Client: The target is an ASCH domain-containing protein from the TACK group: MQKKLKFKGKYKEALISGRKKTTLRLSTELKPGDIVILEAGEEELGEAVIERVLDIRIEELTDKHAAEDGFSSKAELLRELKSIYGSSVLREGTRLKLIKFELRKGEVGEK

The starting binder is this nanobody, with both chains numbered sequentially: QVQLQESGGGLVQAGGSLRLSCTASGRTSSIEAMGWFRQAPGKDREFVAAIRWSSGSTDNAGSVKGRFTISRDNAKNTVYLQMNSLKPEDTAVYYCAANRSTDPGIAPLIDYWGQGTQVTVSS

Here is the predicted structure of the unmutated complex.
């Protein structure tokens, strides 16, 4: 069974456009080269290739990380992480997995 | 689908211990990871701990590191949260959470939630 990388529905347009090409998770079994189905809300968007999986501490996040994650600033990214995981995620030293992926065009975007 | 049932909550004095349990039933072969979140009055729900079903690897929130230990019993489809050195700020409703095998871990979108069990730590 192919794994799904699931997102809140509000990220659909950012995922399709390529503005969101990363996700931050507490843990993952994904590895570079894995093929997943991207799903936003209950809608499958298509296949994506996992390009990188990096360990990163919360204090190492930058505005550039936020932009690649689909946010206009580090502050916005941190607010979303807090809403998902609670304020404890913002504590210095918290480790996250930064998952970089590429949605495959032509297999999804034929609409 | 999957149902999650928490137990083990209650009232305890600061410095004390409790062990929470969460048993999964239904289509449990679909579970990839299980864990715990908690919500104190007036605050957002926050991550506490998680364990991957296949590997047994764990993650803990920094605020509970060294005090709380998550473990599992695969034969019983049960995860445990051992809570030691409890503090009044640990007072919350504790929710069991689970992700399906098609989602690679405890992630922003949780597939199943339990009903919650109250933990109250008196000073």
């Amino acid at each position: 069974m192919q794994k799904k990388l699931k997102f809140k529905g509000k990220y659909k347009e950012a995922l399709i456009s390529g503005r969101k090409k990363t996700t931050l998770r507490l843990s993952t079994e994904l590895k570079p080269g894995d093929i997943v189905i991207l799903e936003a809300g209950e809608e499958e968007l298509g296949e994506a290739v996992i390009e990188r999986v990096l360990d990163i501490r919360i204090e190492e996040l930058t505005d550039k990380h936020a932009a690649e994650d689909g946010f206009s600033s580090k502050a916005e990214l941190l607010r979303e992480l807090k809403s998902i995981y609670g304020s404890s995620v913002l504590r210095e030293g918290t480790r996250l997995k930064l998952i970089k992926f590429e949605l495959r065009k032509g297999e999804v975007g034929e609409k | 689908q999957v149902q999650l049932q928490e137990s083990g909550g209650g009232l305890v004095q600061a410095g004390g211990s409790l062990r929470l349990s969460c048993t999964a039933s239904g289509r449990t072969s679909s579970i990839e990871a299980m864990g715990w979140f908690r919500q104190a009055p007036g605050k957002d729900r926050e991550f506490v701990a998680a364990i991957r079903w296949s590997s047994g690897s764990t993650d803990n929130a920094g605020s509970v590191k060294g005090r709380f230990t998550i473990s599992r019993d695969n034969a019983k489809n049960t995860v445990y949260l051992q809570m030691n050195s409890l503090k009044p700020e640990d007072t919350a409703v504790y929710y069991c959470a689970a992700n399906r095998s098609t989602d690679p871990g405890i992630a922003p979108l949780i597939d199943y939630w339990g009903q919650g069990t109250q933990v109250t730590v008196s000073s």

Consultant: Every structure and binding outcome here is computed rather than measured.

Client: The first step is R52Y/I106Q. The binder's Arg52, in CDR2, hydrogen-bonds to target Ser27 and rests against Glu29; its Ile106, in CDR3, grazes target Leu26, Ser27 and Tyr85. Would this be a gain or a loss for binding?

Consultant: A predicted loss. No reliable bound arrangement emerges, and neither substitution can be blamed alone.

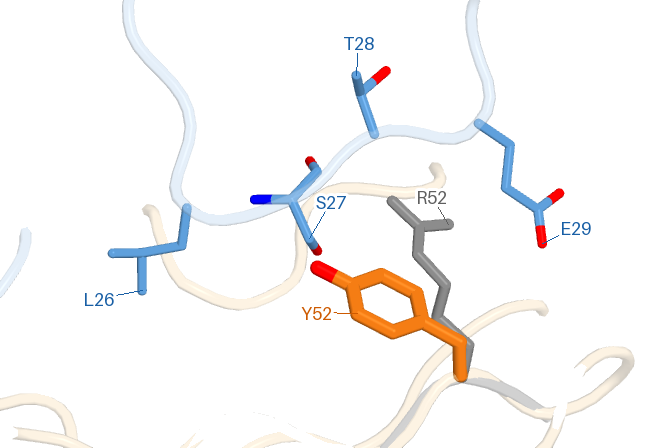
R52Y on the earlier pose near target Ser27 and Glu29, with the old side chain gray, the new one orange and target residues blue. In every panel, a dashed line is a polar contact in that particular model; the text follows the consensus of the predictions, so the two can differ.

Client: In CDR3, Asp103 forms a salt bridge with target Arg25, while Ile106 makes only glancing contact. Does D103G/I106V disrupt association?

Consultant: Yes, predicted association is disrupted, with no dependable pose. Losing the charge pair is a plausible cause, though Ile106 changes too.

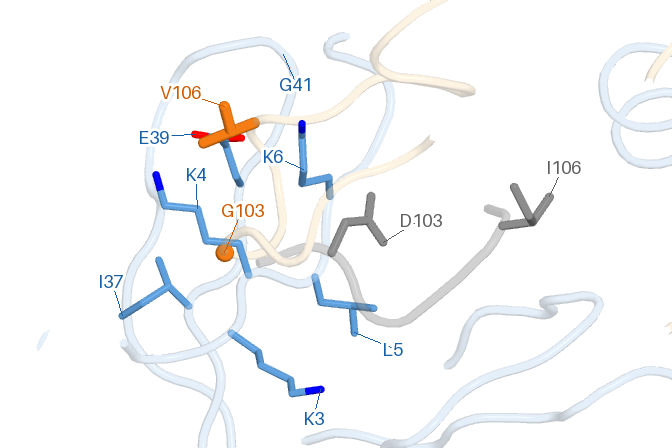
D103G/I106V on the earlier pose, with target Lys4, Leu5 and Lys6.

Client: R52L/R100Y replaces Arg52, beside target Ser27 and Glu29, and CDR3's Arg100, near the like-charged target Lys6. What is the expected outcome?

Consultant: Probably diminished binding. Placement becomes uncertain, so any relief of repulsion seems insufficient.

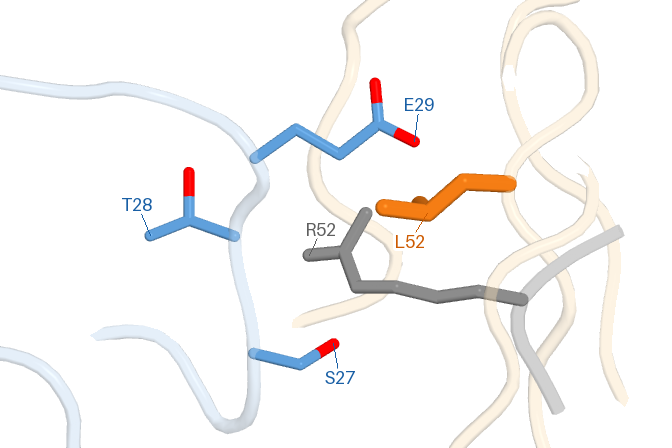
R52L beside target Ser27, Thr28 and Glu29.

Client: R52W/D59F changes Arg52 again, along with CDR2's Asp59, which brushes target Leu26 and Ser27. Is it likely to be harmful?

Consultant: No, likely beneficial, and it becomes the incumbent, the design later steps build on. Trp52 lies against target Ser27, and Phe59 against Leu26 and Ser27; binder Glu46 gains a hydrogen bond to target Ser88. The two rings may cover this loop better than the charged side chains, though their contributions are not separated.

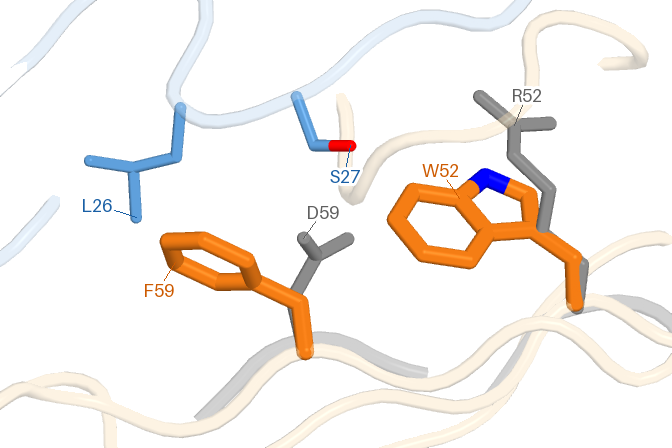
R52W/D59F at target Leu26 and Ser27, with the old binder laid onto the new pose.

Client: CDR3's Asp111 forms a salt bridge with target Lys6. Is binding worse or better with D111Y?

Consultant: Far worse in the prediction, with no convincing pose. Tyrosine presumably cannot replace the negative charge facing the lysine.

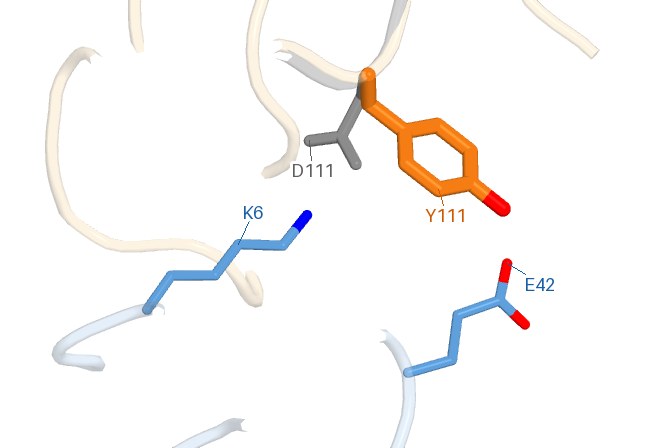
D111Y on the earlier pose, with target Lys6 and Glu42.

Client: CDR2's Ser55 hydrogen-bonds to target Glu29, which CDR3's Pro104 also leans on. Does S55G/P104R leave affinity intact?

Consultant: No, predicted affinity drops sharply, and the binder has no clear placement. The missing hydroxyl, a looser loop or arginine's bulk could be responsible.

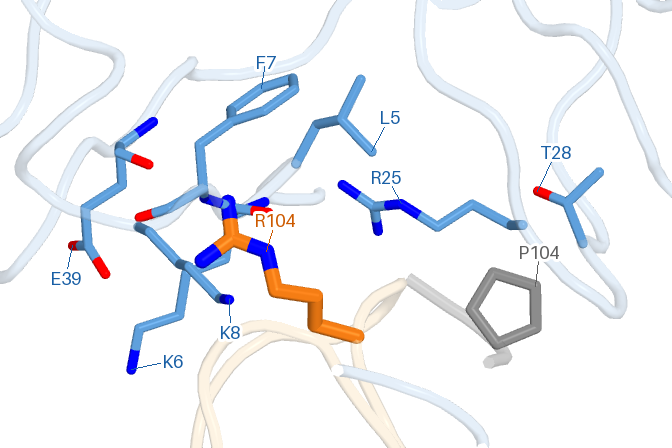
P104R on the earlier pose, with target Lys6, Phe7 and Arg25.

Client: Gly105 in CDR3 scarcely reaches target Ser27. Would G105S be a gain or a loss?

Consultant: A predicted gain, and the new incumbent. Ser105 only skims target Leu26 and Tyr85, but the pose shifts. Binder Trp52 gains a hydrogen bond to target Ser27, while binder Asp103 and Ile106 settle against target Arg25 and Ile84, respectively. Binder Asp44, Glu46 and Phe47 lose polar links to target Lys82, Ser88 and Tyr85. Serine may act indirectly, by restricting the loop's shape.

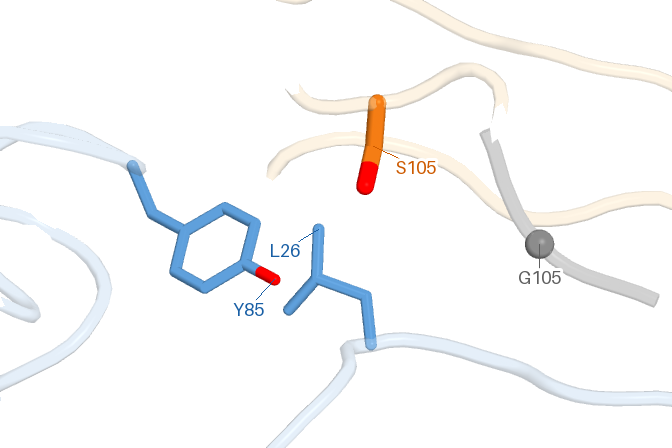
G105S near target Leu26 and Tyr85, with the old binder laid onto the new pose.

Client: Binder Trp52 now spans target Ser27 to Glu29, and binder Ser55 hydrogen-bonds to that glutamate. Does W52E/S55K disrupt association?

Consultant: Yes, modelled association is severely disrupted, leaving no trustworthy pose. Glu52 gives up the ring and may repel target Glu29, while Lys55 apparently fails to compensate.

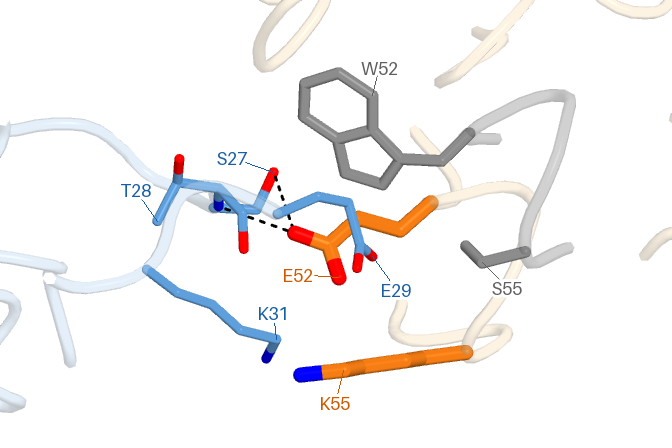
W52E/S55K with target Ser27, Thr28, Glu29 and Lys31.

Client: In CDR3, Asn99 grazes target Lys6, and Thr102 shares a backbone hydrogen bond with target Lys4. What is expected of N99Q/T102D?

Consultant: Probably diminished binding. The pose moves, Gln99 has no lasting contact, and Asp102 keeps the backbone bond. These contacts do not clearly explain the decline.

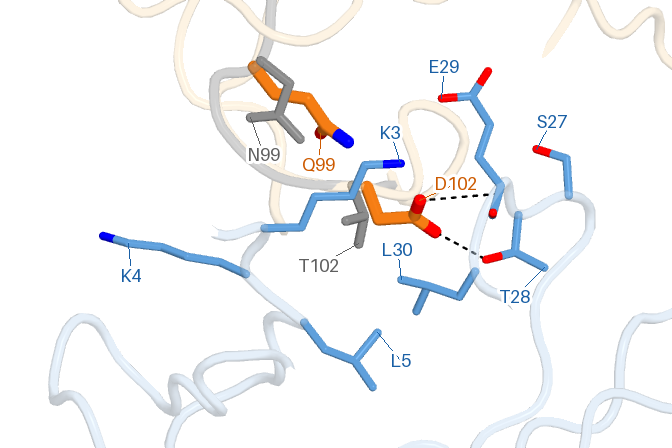
N99Q/T102D with target Lys3, Lys4 and Leu30.

Client: CDR1's Glu32 brushes target Lys3. CDR3's Leu109 sits against target Lys6 and Phe7, with a backbone hydrogen bond to Lys6. Is E32L/L109F likely to be harmful?

Consultant: No, likely beneficial, and both substitutions join the incumbent. Leu32 makes no persistent contact, while Phe109 keeps the packing without the hydrogen bond. Its ring may better suit the target's phenylalanine and lysine stem, but Leu32 could also contribute.

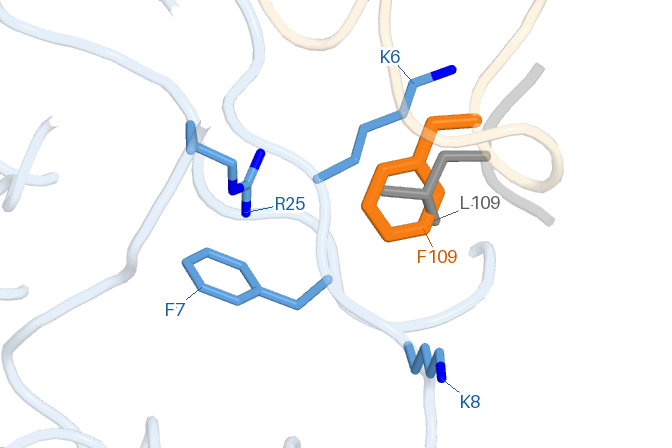
L109F beside target Lys6 and Phe7.

Client: CDR1's Ser30 hardly meets target Met1, and binder Ser105 skims target Leu26 and Tyr85. Is binding worse or better with S30M/S105Y?

Consultant: Much worse, as modelled. Met30 contacts target Met1; Tyr105 presses on target Leu26, Ser27 and Tyr85 and hydrogen-bonds to Ser27's backbone. However, binder Trp52 loses its bond to that serine, so the added bulk may disturb a better arrangement.

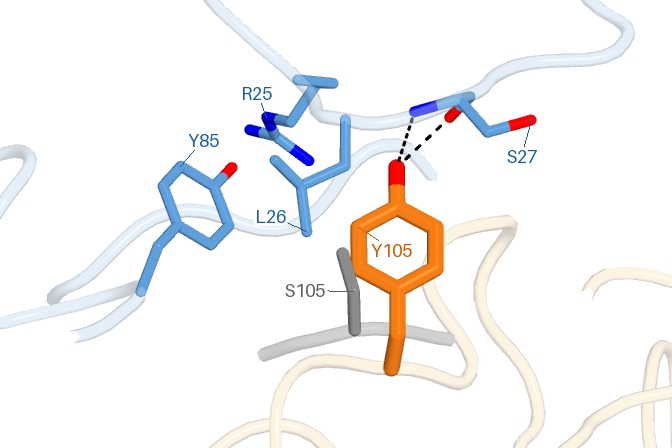
S105Y among target Arg25, Leu26, Ser27 and Tyr85.

Client: S105R/F109Y replaces the lightly engaged Ser105 and the ring lying on target Lys6 and Phe7. Does affinity stay intact?

Consultant: No, computed affinity falls steeply. Arg105 only grazes target Leu26 and Ser27, while Tyr109 meets target Arg25 and hydrogen-bonds to Tyr85. The shifted pose is probably costly: binder Phe47 and Phe59 lose their packing on target Leu26, binder Trp52 loses its hydrogen bond, and binder Arg100 approaches the like-charged target Lys4.

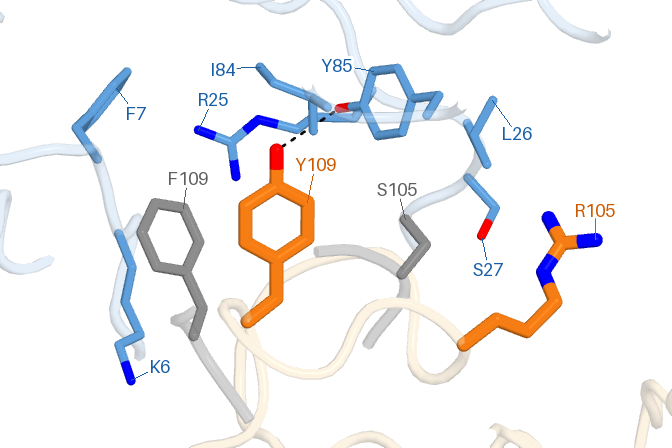
S105R/F109Y with target Lys6, Arg25, Leu26 and Tyr85.

Client: Would W52S/S105A be a gain or a loss? It replaces the tryptophan covering target Ser27 to Glu29 and the serine near target Leu26 and Tyr85.

Consultant: A large predicted loss. Ser52 hardly reaches target Glu29, and Ala105 rests on target Ser27. As the pose moves, binder Pro108 gains target Ile84, but binder Thr102 loses its hold on target Lys4 and Leu30, and binder Ile106 on target Arg25. Removing the broad ring is a plausible cause, though it is not isolated.

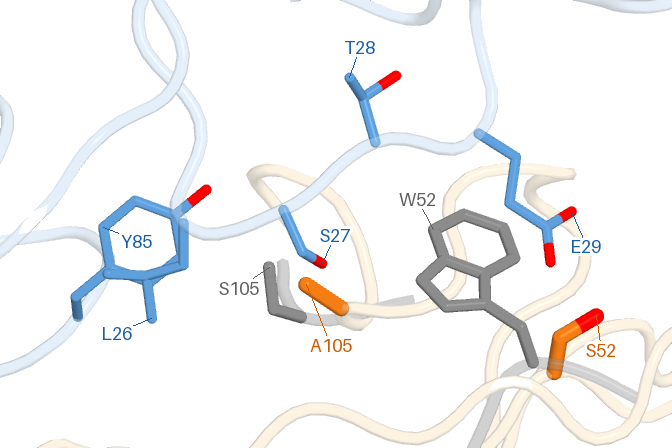
W52S/S105A with target Leu26 to Glu29 and Tyr85.

Client: Does S105I alone, at that same light contact with target Leu26 and Tyr85, disrupt association?

Consultant: Yes, predicted association suffers badly, and no credible pose remains. A bulky, branched side chain may not fit this loop's shape.

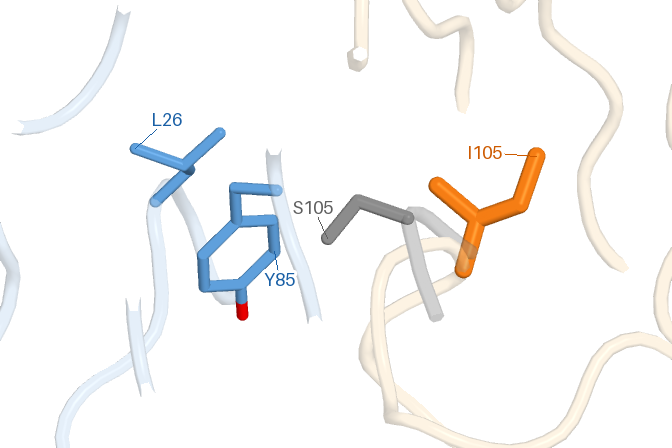
S105I near target Leu26 and Tyr85.

Client: Binder Phe59 covers target Leu26 and Ser27; binder Ile106 nestles against target Arg25, Ile84 and Tyr85. What should I expect from F59N/I106W?

Consultant: Probably greatly diminished binding, with no reliable placement. Asparagine may sacrifice nonpolar packing, tryptophan may crowd its site, or both.

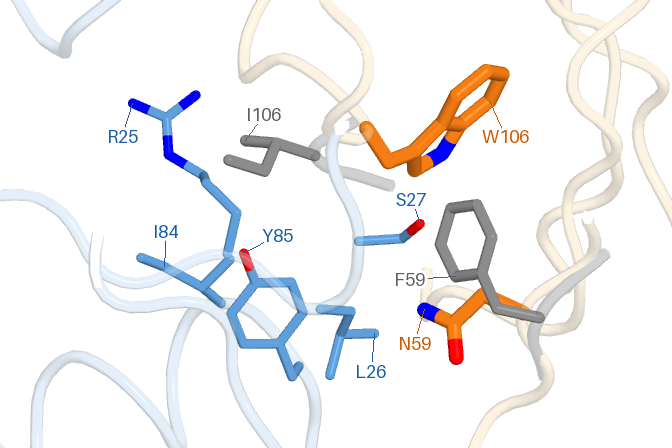
F59N/I106W on the earlier pose, with target Arg25, Leu26, Ile84 and Tyr85.

Client: Binder Arg100 now lacks a stable contact, while Phe109 lies on target Lys6 and Phe7. Is R100H/F109L likely to be harmful?

Consultant: Yes, likely harmful. His100 remains unengaged, and Leu109 keeps the packing and regains the backbone bond to target Lys6. This again suggests that phenylalanine fits better, although a second substitution clouds the comparison.

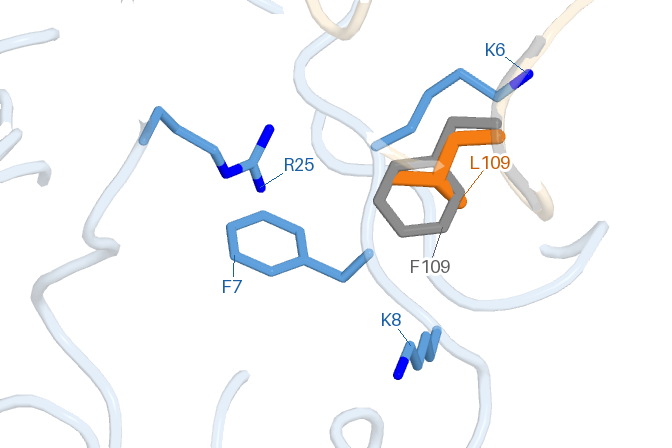
F109L beside target Lys6 and Phe7.

Client: Binder Asp111 still pairs with target Lys6. Is binding worse or better with D111T?

Consultant: Predicted binding is far worse, with no well-defined pose. Both a small and a large neutral replacement fare badly here, which points to the charge.

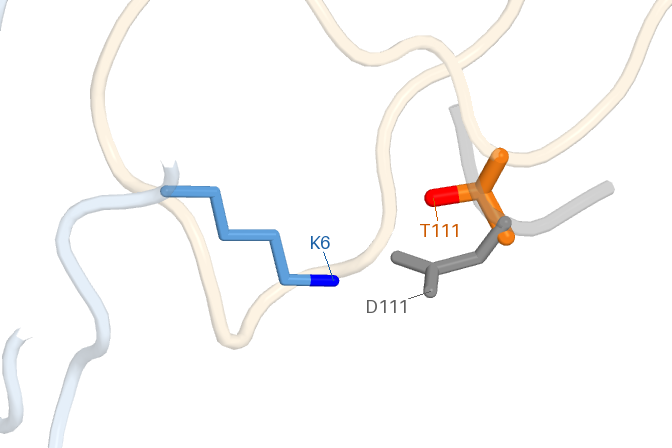
D111T beside target Lys6.

Client: F109Y adds a hydroxyl to the ring against target Lys6 and Phe7. Does it leave affinity intact?

Consultant: No, expected affinity drops substantially. Tyr109 keeps both contacts and adds a hydrogen bond to the backbone of target Lys8, so the contacts do not explain the result.

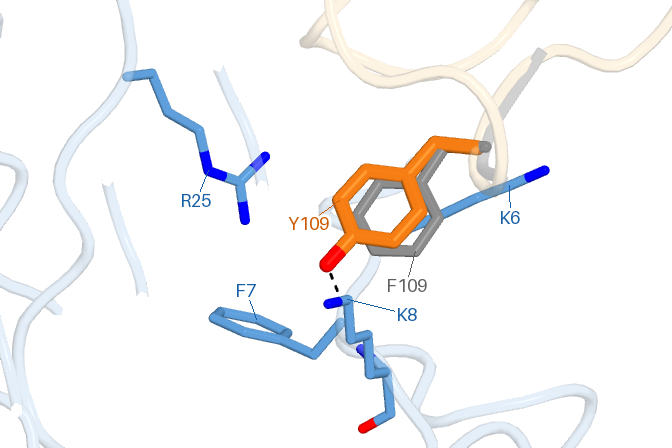
F109Y with target Lys6, Phe7 and Lys8.

Client: Which design is best overall?

Consultant: The incumbent carrying E32L/R52W/D59F/G105S/L109F. It is predicted to bind far better than the start, with moderate confidence in the interface: QVQLQESGGGLVQAGGSLRLSCTASGRTSSILAMGWFRQAPGKDREFVAAIWWSSGSTFNAGSVKGRFTISRDNAKNTVYLQMNSLKPEDTAVYYCAANRSTDPSIAPFIDYWGQGTQVTVSS

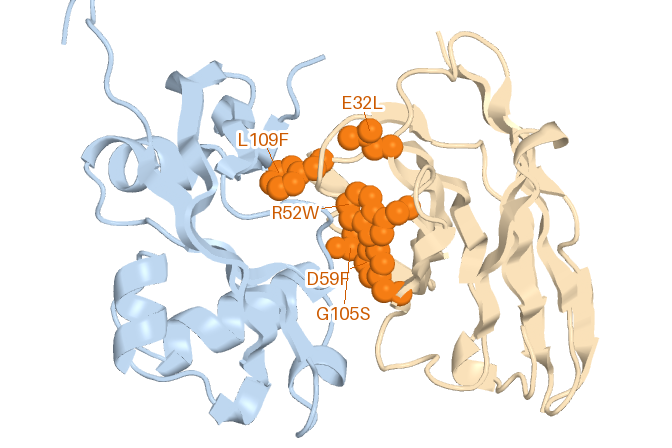
The final complex, with the target pale blue, the binder pale orange and the changed side chains as orange spheres.

Client: What does this target want from a binder?

Consultant: The predictions favor aromatic cover for the target loop from Leu26 to Glu29, supplied by binder Trp52, Phe59 and framework Phe47, with binder Ser55 hydrogen-bonding to the glutamate. In CDR3, they favor acidic Asp103 and Asp111 opposite target Arg25 and Lys6, Thr102 along target Lys4, nonpolar Ile106 against target Ile84 and Tyr85, Phe109 on target Lys6 and Phe7, and a small serine at 105.

Single substitutions argue most clearly against neutralizing binder position 111, putting isoleucine at 105 or adding a hydroxyl at 109. Paired ones also discourage other bulky residues at 105 and removing the rings at 52 and 59. Extra contacts alone do not ensure better predicted binding.